Engineer: The target is the GXWXG protein from Candidatus Kentron sp. FW: MSEKSVANFIEKCLSGDARQEDIDDFVEQWHEGDGGLPLNEYLGMTETEYSLWVTNPETLSIVIDNHRMVRSTIPRPPVSAIEGKGLRVAV

The starting antibody Fv, numbered sequentially along each chain, is: VH: DVQLQESGPSLVKPSQTLSLTCSVTGDSVTSGAWSWIRKFPGNRLEYMGFVSRSGSTLYNPSLKSRISITRDTSKNQYYLDLNSVTTEDTATYYCANGELYYWGQGTLVTVSA VL: DIVLTQSPATLSVTPGNSVSLSCRASQSITMDLHWYQQKSHESPRLLIKYTVQLVSGIPSRFSGSGSGTDFTLSINSVETEDFGMYFCQQSYKRPWTFGGGTKLEIK

Analyst: All structures and binding changes here are computed by a model, not measured.

Engineer: The first candidate, VH E99R with VL Y92F, would impair recognition of the target. True?

Analyst: Not true; predicted recognition improves, so this becomes the template, our best so far. In CDR-H3, Arg99 keeps glutamate's packing on target His31 and adds a salt bridge to Glu28, plausibly suiting that acidic helix. In CDR-L3, either ring rests on target Pro38. VH Phe50 and Leu58 gain contacts, while VH Arg53 loses a backbone hydrogen bond. Neither swap alone can be credited yet.

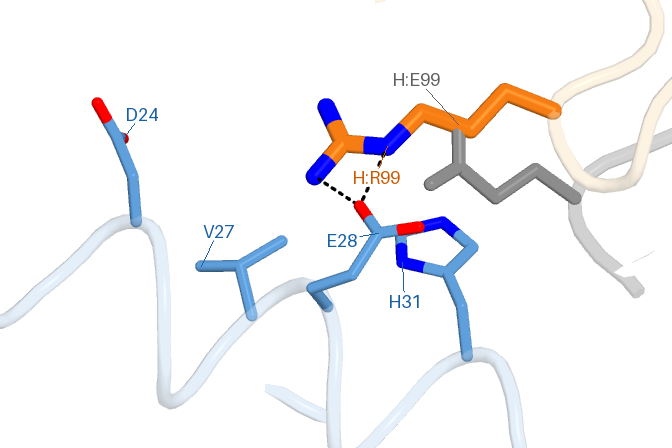
VH E99R near target Glu28 and His31, with the old side chain gray, the new one orange and target residues blue. These views use one predicted model apiece and draw its polar contacts as dashes; the text counts only contacts that most of the models share.

Engineer: What is the net effect of VH R99Y?

Analyst: A predicted loss. Tyrosine packs on target His31 and Val91 but gives up the Glu28 salt bridge, suggesting that charge matters more than packing here.

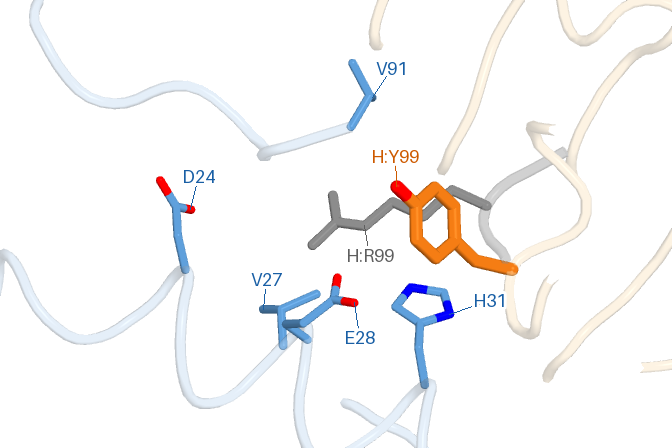
VH R99Y with target Glu28, His31 and Val91.

Engineer: Would VL M31F with VL F92Y be preferred over the template?

Analyst: No, the template is predicted to bind far better. In CDR-L1, Phe31 adds target Tyr50 to methionine's contacts with Ser51 and Val54, but neighboring VL Thr30 loses target Glu47 and Tyr50. Tyr92 still meets target Pro38. The rigid ring at 31 may displace its loop, though the swaps are not separated.

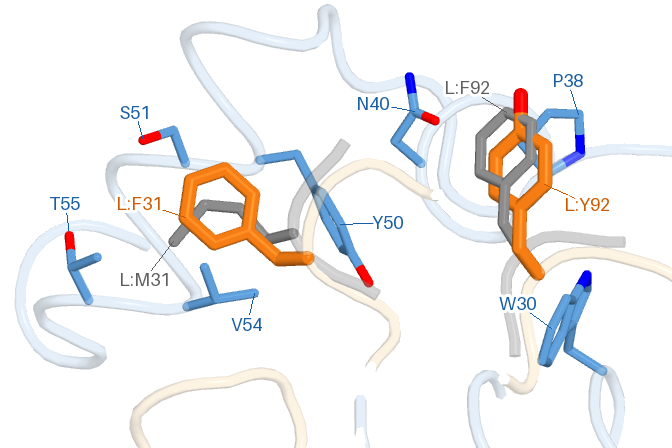
VL M31F and F92Y with target Pro38, Tyr50, Ser51 and Val54.

Engineer: Where does VL D32Y stand against the template?

Analyst: Far behind in predicted binding. Asp32 in CDR-L1 hydrogen-bonds to and packs against target Tyr50. With tyrosine, the model cannot place the antibody reliably, so the new contacts are unknown.

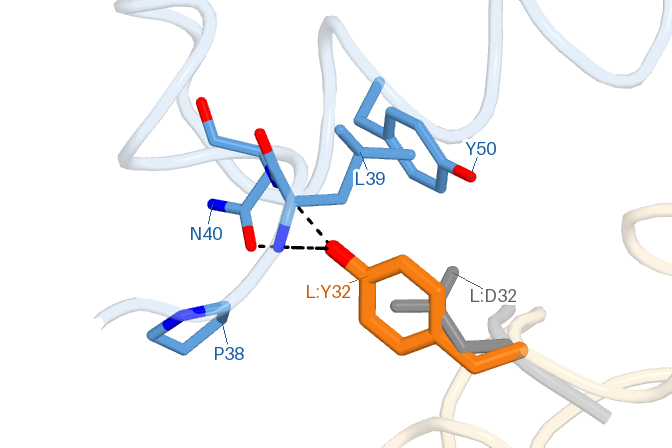
VL D32Y near target Leu39 and Tyr50.

Engineer: VL Q53L with VL R94N would impair recognition. True?

Analyst: True, predicted recognition falls sharply. In the template, Gln53 in CDR-L2 and Arg94 in CDR-L3 hydrogen-bond to the backbone of target Val54 and His31, respectively. Leucine's side chain cannot do that, and asparagine may be too short. The variant's placement is uncertain, and either swap could be responsible.

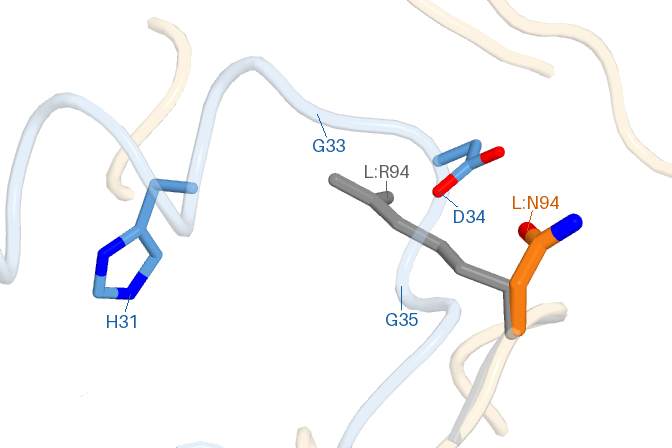
VL R94N, overlaid on the template's pose, near target His31 and Asp34.

Engineer: What does VL V52T do to binding overall?

Analyst: A net loss is predicted. Valine in CDR-L2 packs on target Val54, whereas the similarly sized threonine only grazes Val54 and Thr55. A hydroxyl probably suits this nonpolar contact less than a methyl.

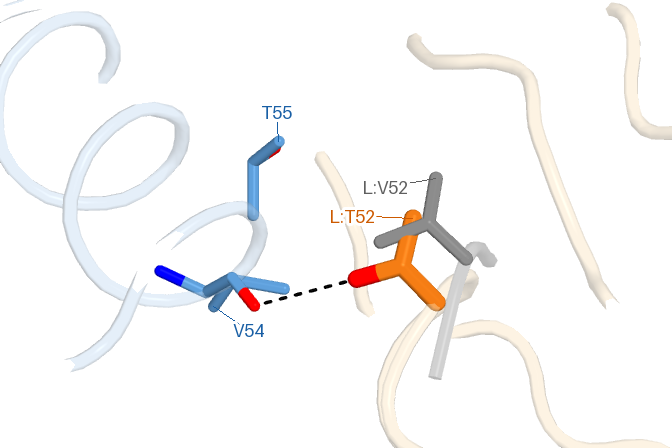
VL V52T beside target Val54 and Thr55.

Engineer: Would VL D32N engage the target better?

Analyst: No, the model strongly favors the template. Asparagine retains both the hydrogen bond and the packing with target Tyr50, so contacts don't explain the drop. The negative charge may matter.

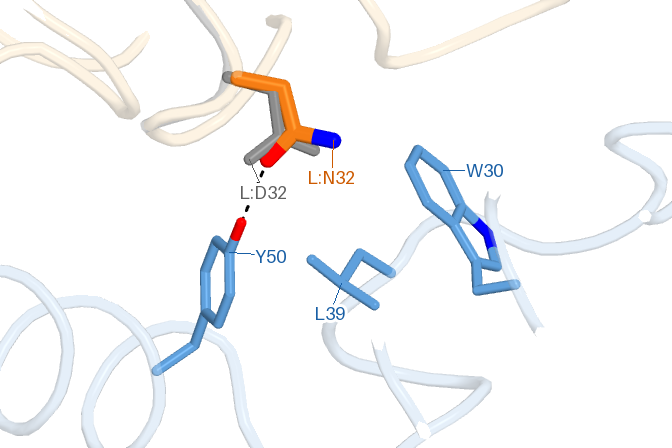
VL D32N with target Trp30, Leu39 and Tyr50.

Engineer: Where does VH F50S stand?

Analyst: About level in predicted binding, so the template stays. Phenylalanine in CDR-H2 lies against target Glu32, while serine makes no lasting contact. That packing appears dispensable.

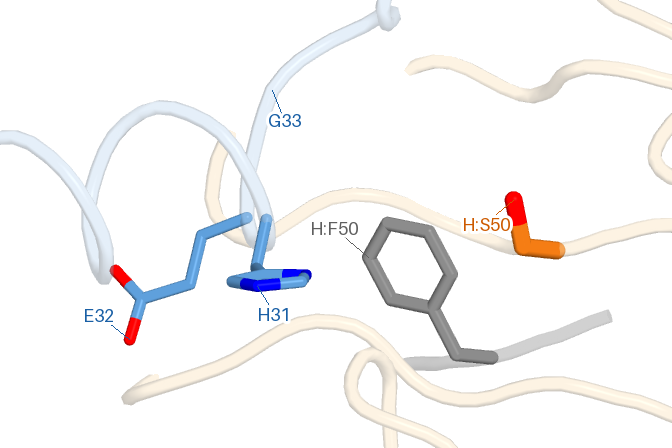
VH F50S near target Glu32 and Gly33.

Engineer: Reverting with VH R99E would impair recognition. True?

Analyst: True, predicted recognition weakens. Glutamate still packs on target His31 but cannot pair with Glu28. Because VL Phe92 remains, this isolates a benefit from Arg99.

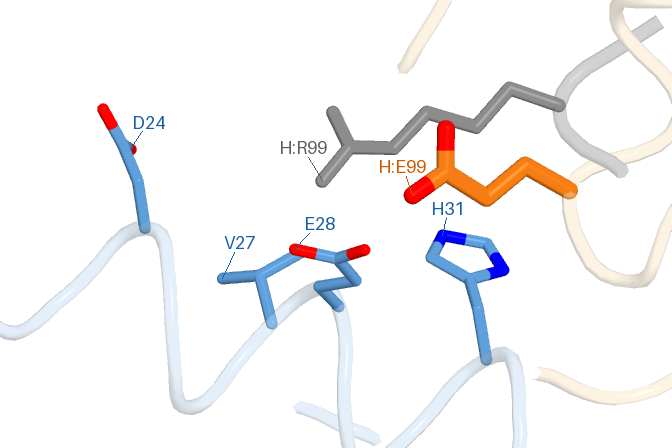
VH R99E near target Asp24, Glu28 and His31.

Engineer: What is the net effect of VH S52N?

Analyst: A predicted gain, making this the template. Serine in CDR-H2 only brushes target Glu32, while asparagine packs against it and hydrogen-bonds to its backbone. The longer reach to the helix end seems to outweigh a lost hydrogen bond between VL Tyr50 and target His31.

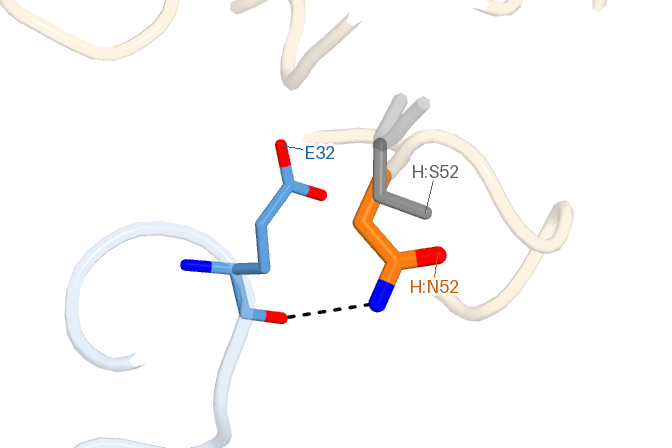
VH S52N beside target Glu32.

Engineer: Would VL D32E be preferred?

Analyst: No, its predicted binding is far worse. Glutamate keeps the target Tyr50 bond and reaches Leu39, and VL Tyr50 regains target His31. However, VH Ala33 and Arg53 lose their backbone bonds to target Glu32, and VL Trp96 leaves target Trp30. The extra length may shift the whole Fv; charge alone is not enough.

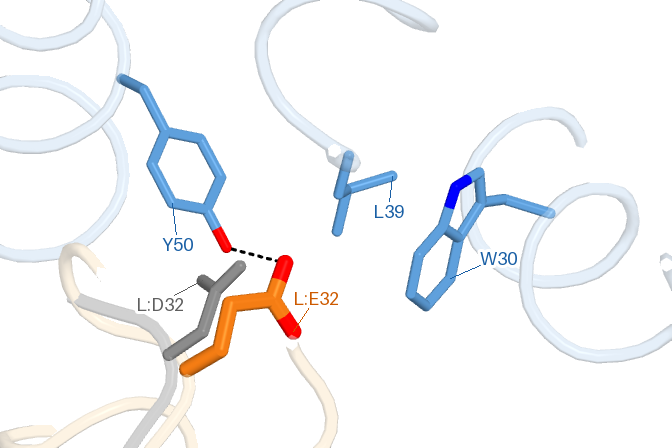
VL D32E with target Trp30, Leu39 and Tyr50.

Engineer: How does VH G98P with VL R94L compare?

Analyst: Roughly level in the predictions, and neither is kept. Gly98 in CDR-H3 skims target His31, and proline has no consistent contact. VL Arg94, only lightly engaged in this template, gives way to leucine packing on target Asp34. VL Tyr50 also recovers its bond to target His31. Small effects may cancel.

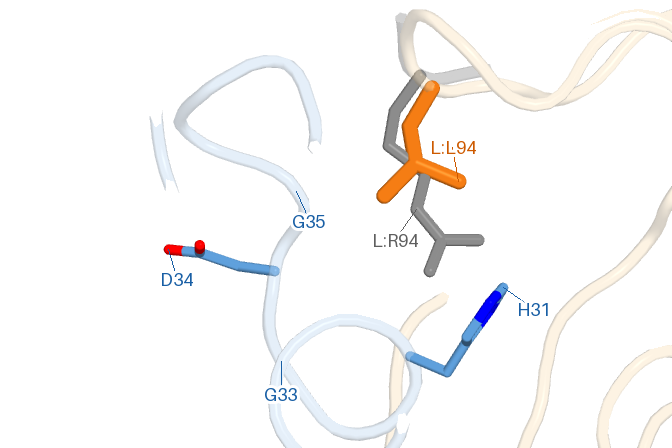
VL R94L near target His31, Gly33, Asp34 and Gly35.

Engineer: VH L58R would impair recognition. True?

Analyst: True, the model expects weaker binding. Arginine in CDR-H2 keeps leucine's packing on target Asp34 and adds a salt bridge, so contacts don't account for the loss. Pairing charges on this loop may not repay the cost of shedding water.

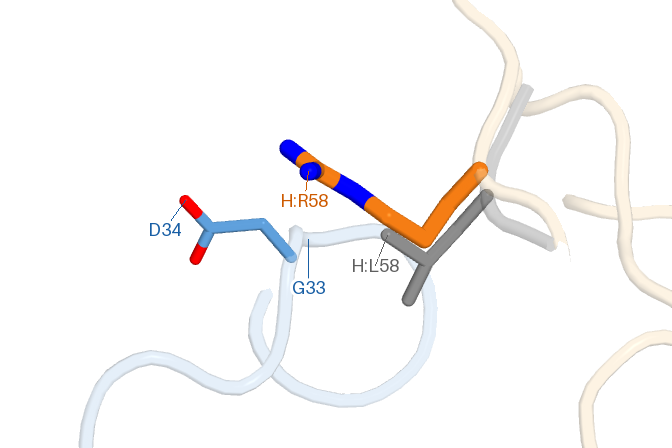
VH L58R beside target Gly33 and Asp34.

Engineer: What is the net effect of VH L58I?

Analyst: Essentially none is predicted, so leucine stays. Isoleucine offers similar nonpolar packing on target Asp34, and a new hydrogen bond from VH Arg99 to target His31 brings no clear advantage.

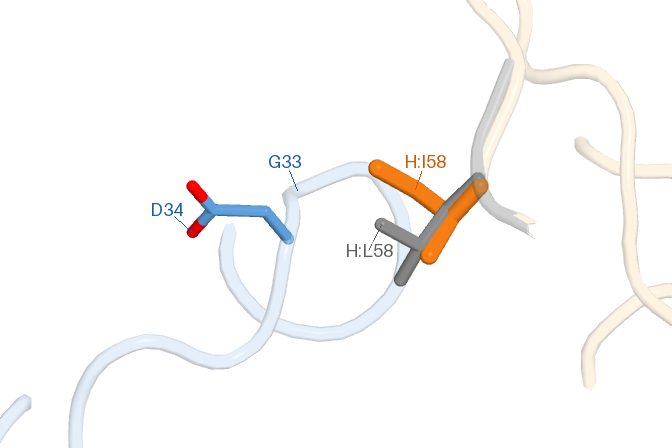
VH L58I beside target Gly33 and Asp34.

Engineer: Would VL W96F be preferred?

Analyst: Yes, it is predicted to bind better and becomes the template. Both CDR-L3 rings pack on target Trp30 and His31, while VH Arg99 gains a hydrogen bond to the backbone of target Asp24. The smaller ring may let this helix settle more snugly.

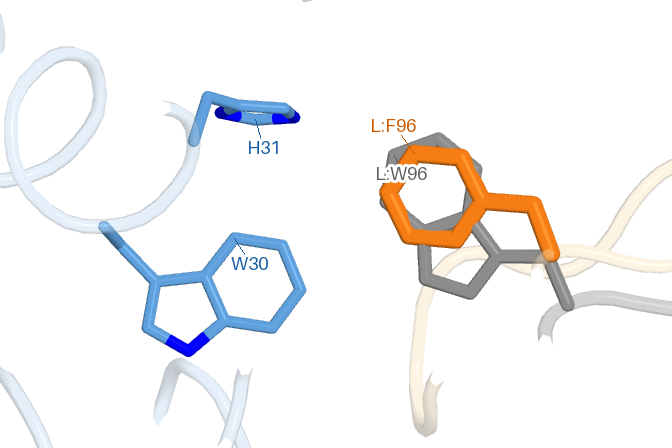
VL W96F against target Trp30 and His31.

Engineer: Where does VH A33K with VH R53E stand?

Analyst: Far behind, by prediction. In CDR-H1, Lys33 keeps alanine's backbone bond to target Glu32 and adds contacts with His31. In CDR-H2, Arg53's salt bridge, packing and backbone bond with target Glu32 give way to two negative charges close together. VH Arg99 and VL Arg94 also lose bonds to the target backbone. Repulsion is a likely cause, though lysine may contribute.

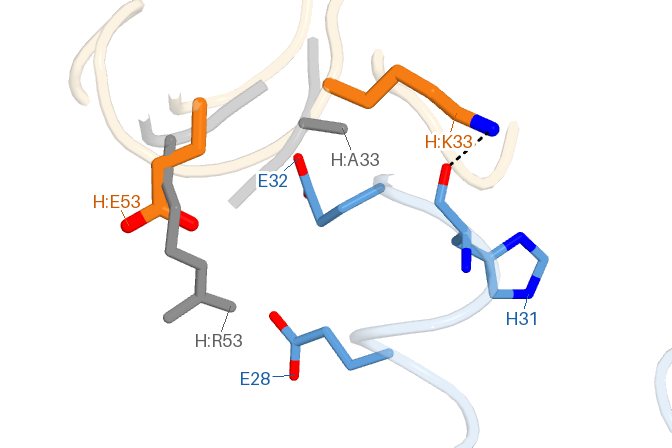
VH A33K and R53E near target Glu28, His31 and Glu32.

Engineer: VH S56N with VL F92Y would impair recognition. True?

Analyst: Not true; predicted recognition holds about steady, and the template stays. Neither residue at VH 56 in CDR-H2 keeps contact with the target, and either ring at VL 92 packs on target Pro38. That tolerance points to VL M31F as the likelier cause of the earlier paired loss.

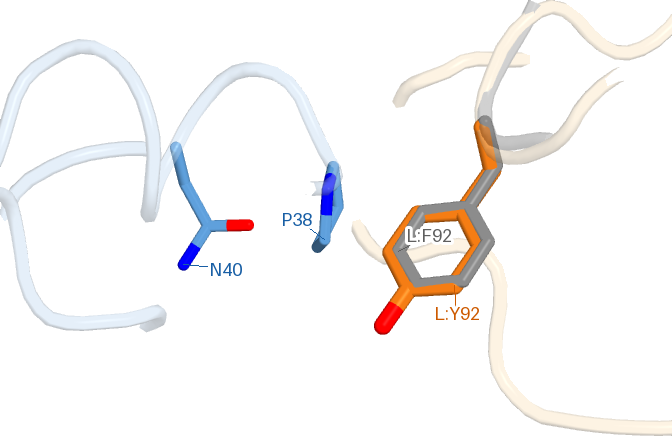
VL F92Y near target Pro38 and Asn40.

Engineer: What is the net effect of VL D32K with VL Y50K?

Analyst: A large predicted loss. In the template, VL Asp32 bonds to target Tyr50, and VL Tyr50 in CDR-L2 covers target Leu39 and Val54. Two lysines probably suit this largely nonpolar patch poorly, but no dependable pose emerges and their effects cannot be separated.

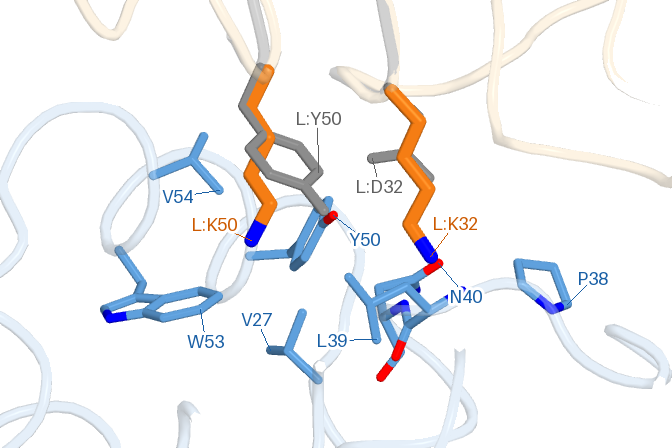
VL Y50K and D32K, overlaid on the template's pose, near target Leu39, Tyr50 and Val54.

Engineer: Which design comes out best overall?

Analyst: The one carrying VH S52N and E99R with VL Y92F and W96F. It is predicted to bind far better than the start, with a confidently modelled interface: VH: DVQLQESGPSLVKPSQTLSLTCSVTGDSVTSGAWSWIRKFPGNRLEYMGFVNRSGSTLYNPSLKSRISITRDTSKNQYYLDLNSVTTEDTATYYCANGRLYYWGQGTLVTVSA VL: DIVLTQSPATLSVTPGNSVSLSCRASQSITMDLHWYQQKSHESPRLLIKYTVQLVSGIPSRFSGSGSGTDFTLSINSVETEDFGMYFCQQSFKRPFTFGGGTKLEIK

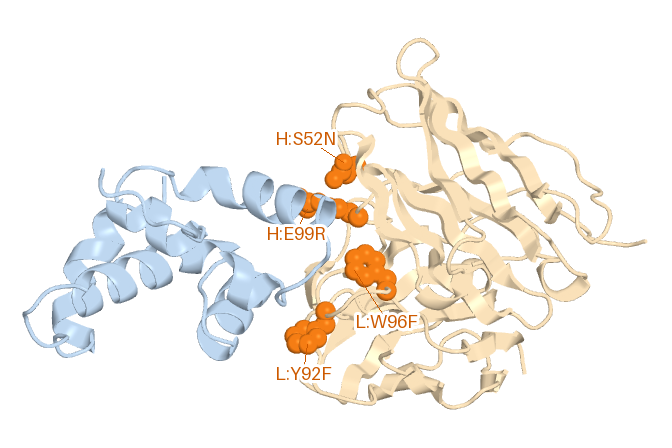
The final complex, with the target pale blue, the binder pale orange and side chains that differ from the start as orange spheres.

Engineer: What does this target want from a binder?

Analyst: Along the target's acidic helix, the predictions favor arginine at VH 99 for Asp24 and Glu28, and asparagine at VH 52 with arginine at VH 53 for Glu32. Against target Trp30 and His31, they prefer phenylalanine to tryptophan at VL 96.

Around target Tyr50 and Val54, they favor aspartate at VL 32, where every replacement tried fares far worse, and nonpolar valine at VL 52. Keeping VL Met31, Tyr50 and Gln53 looks prudent, though that evidence comes from paired swaps. VL 92 accepts phenylalanine or tyrosine, VH 58 accepts leucine or isoleucine, and VH 50 tolerates serine.

They disfavor acidic side chains facing the acidic helix, extra bulk in CDR-L1 and arginine at VH 58, where even an added salt bridge comes with weaker predicted binding.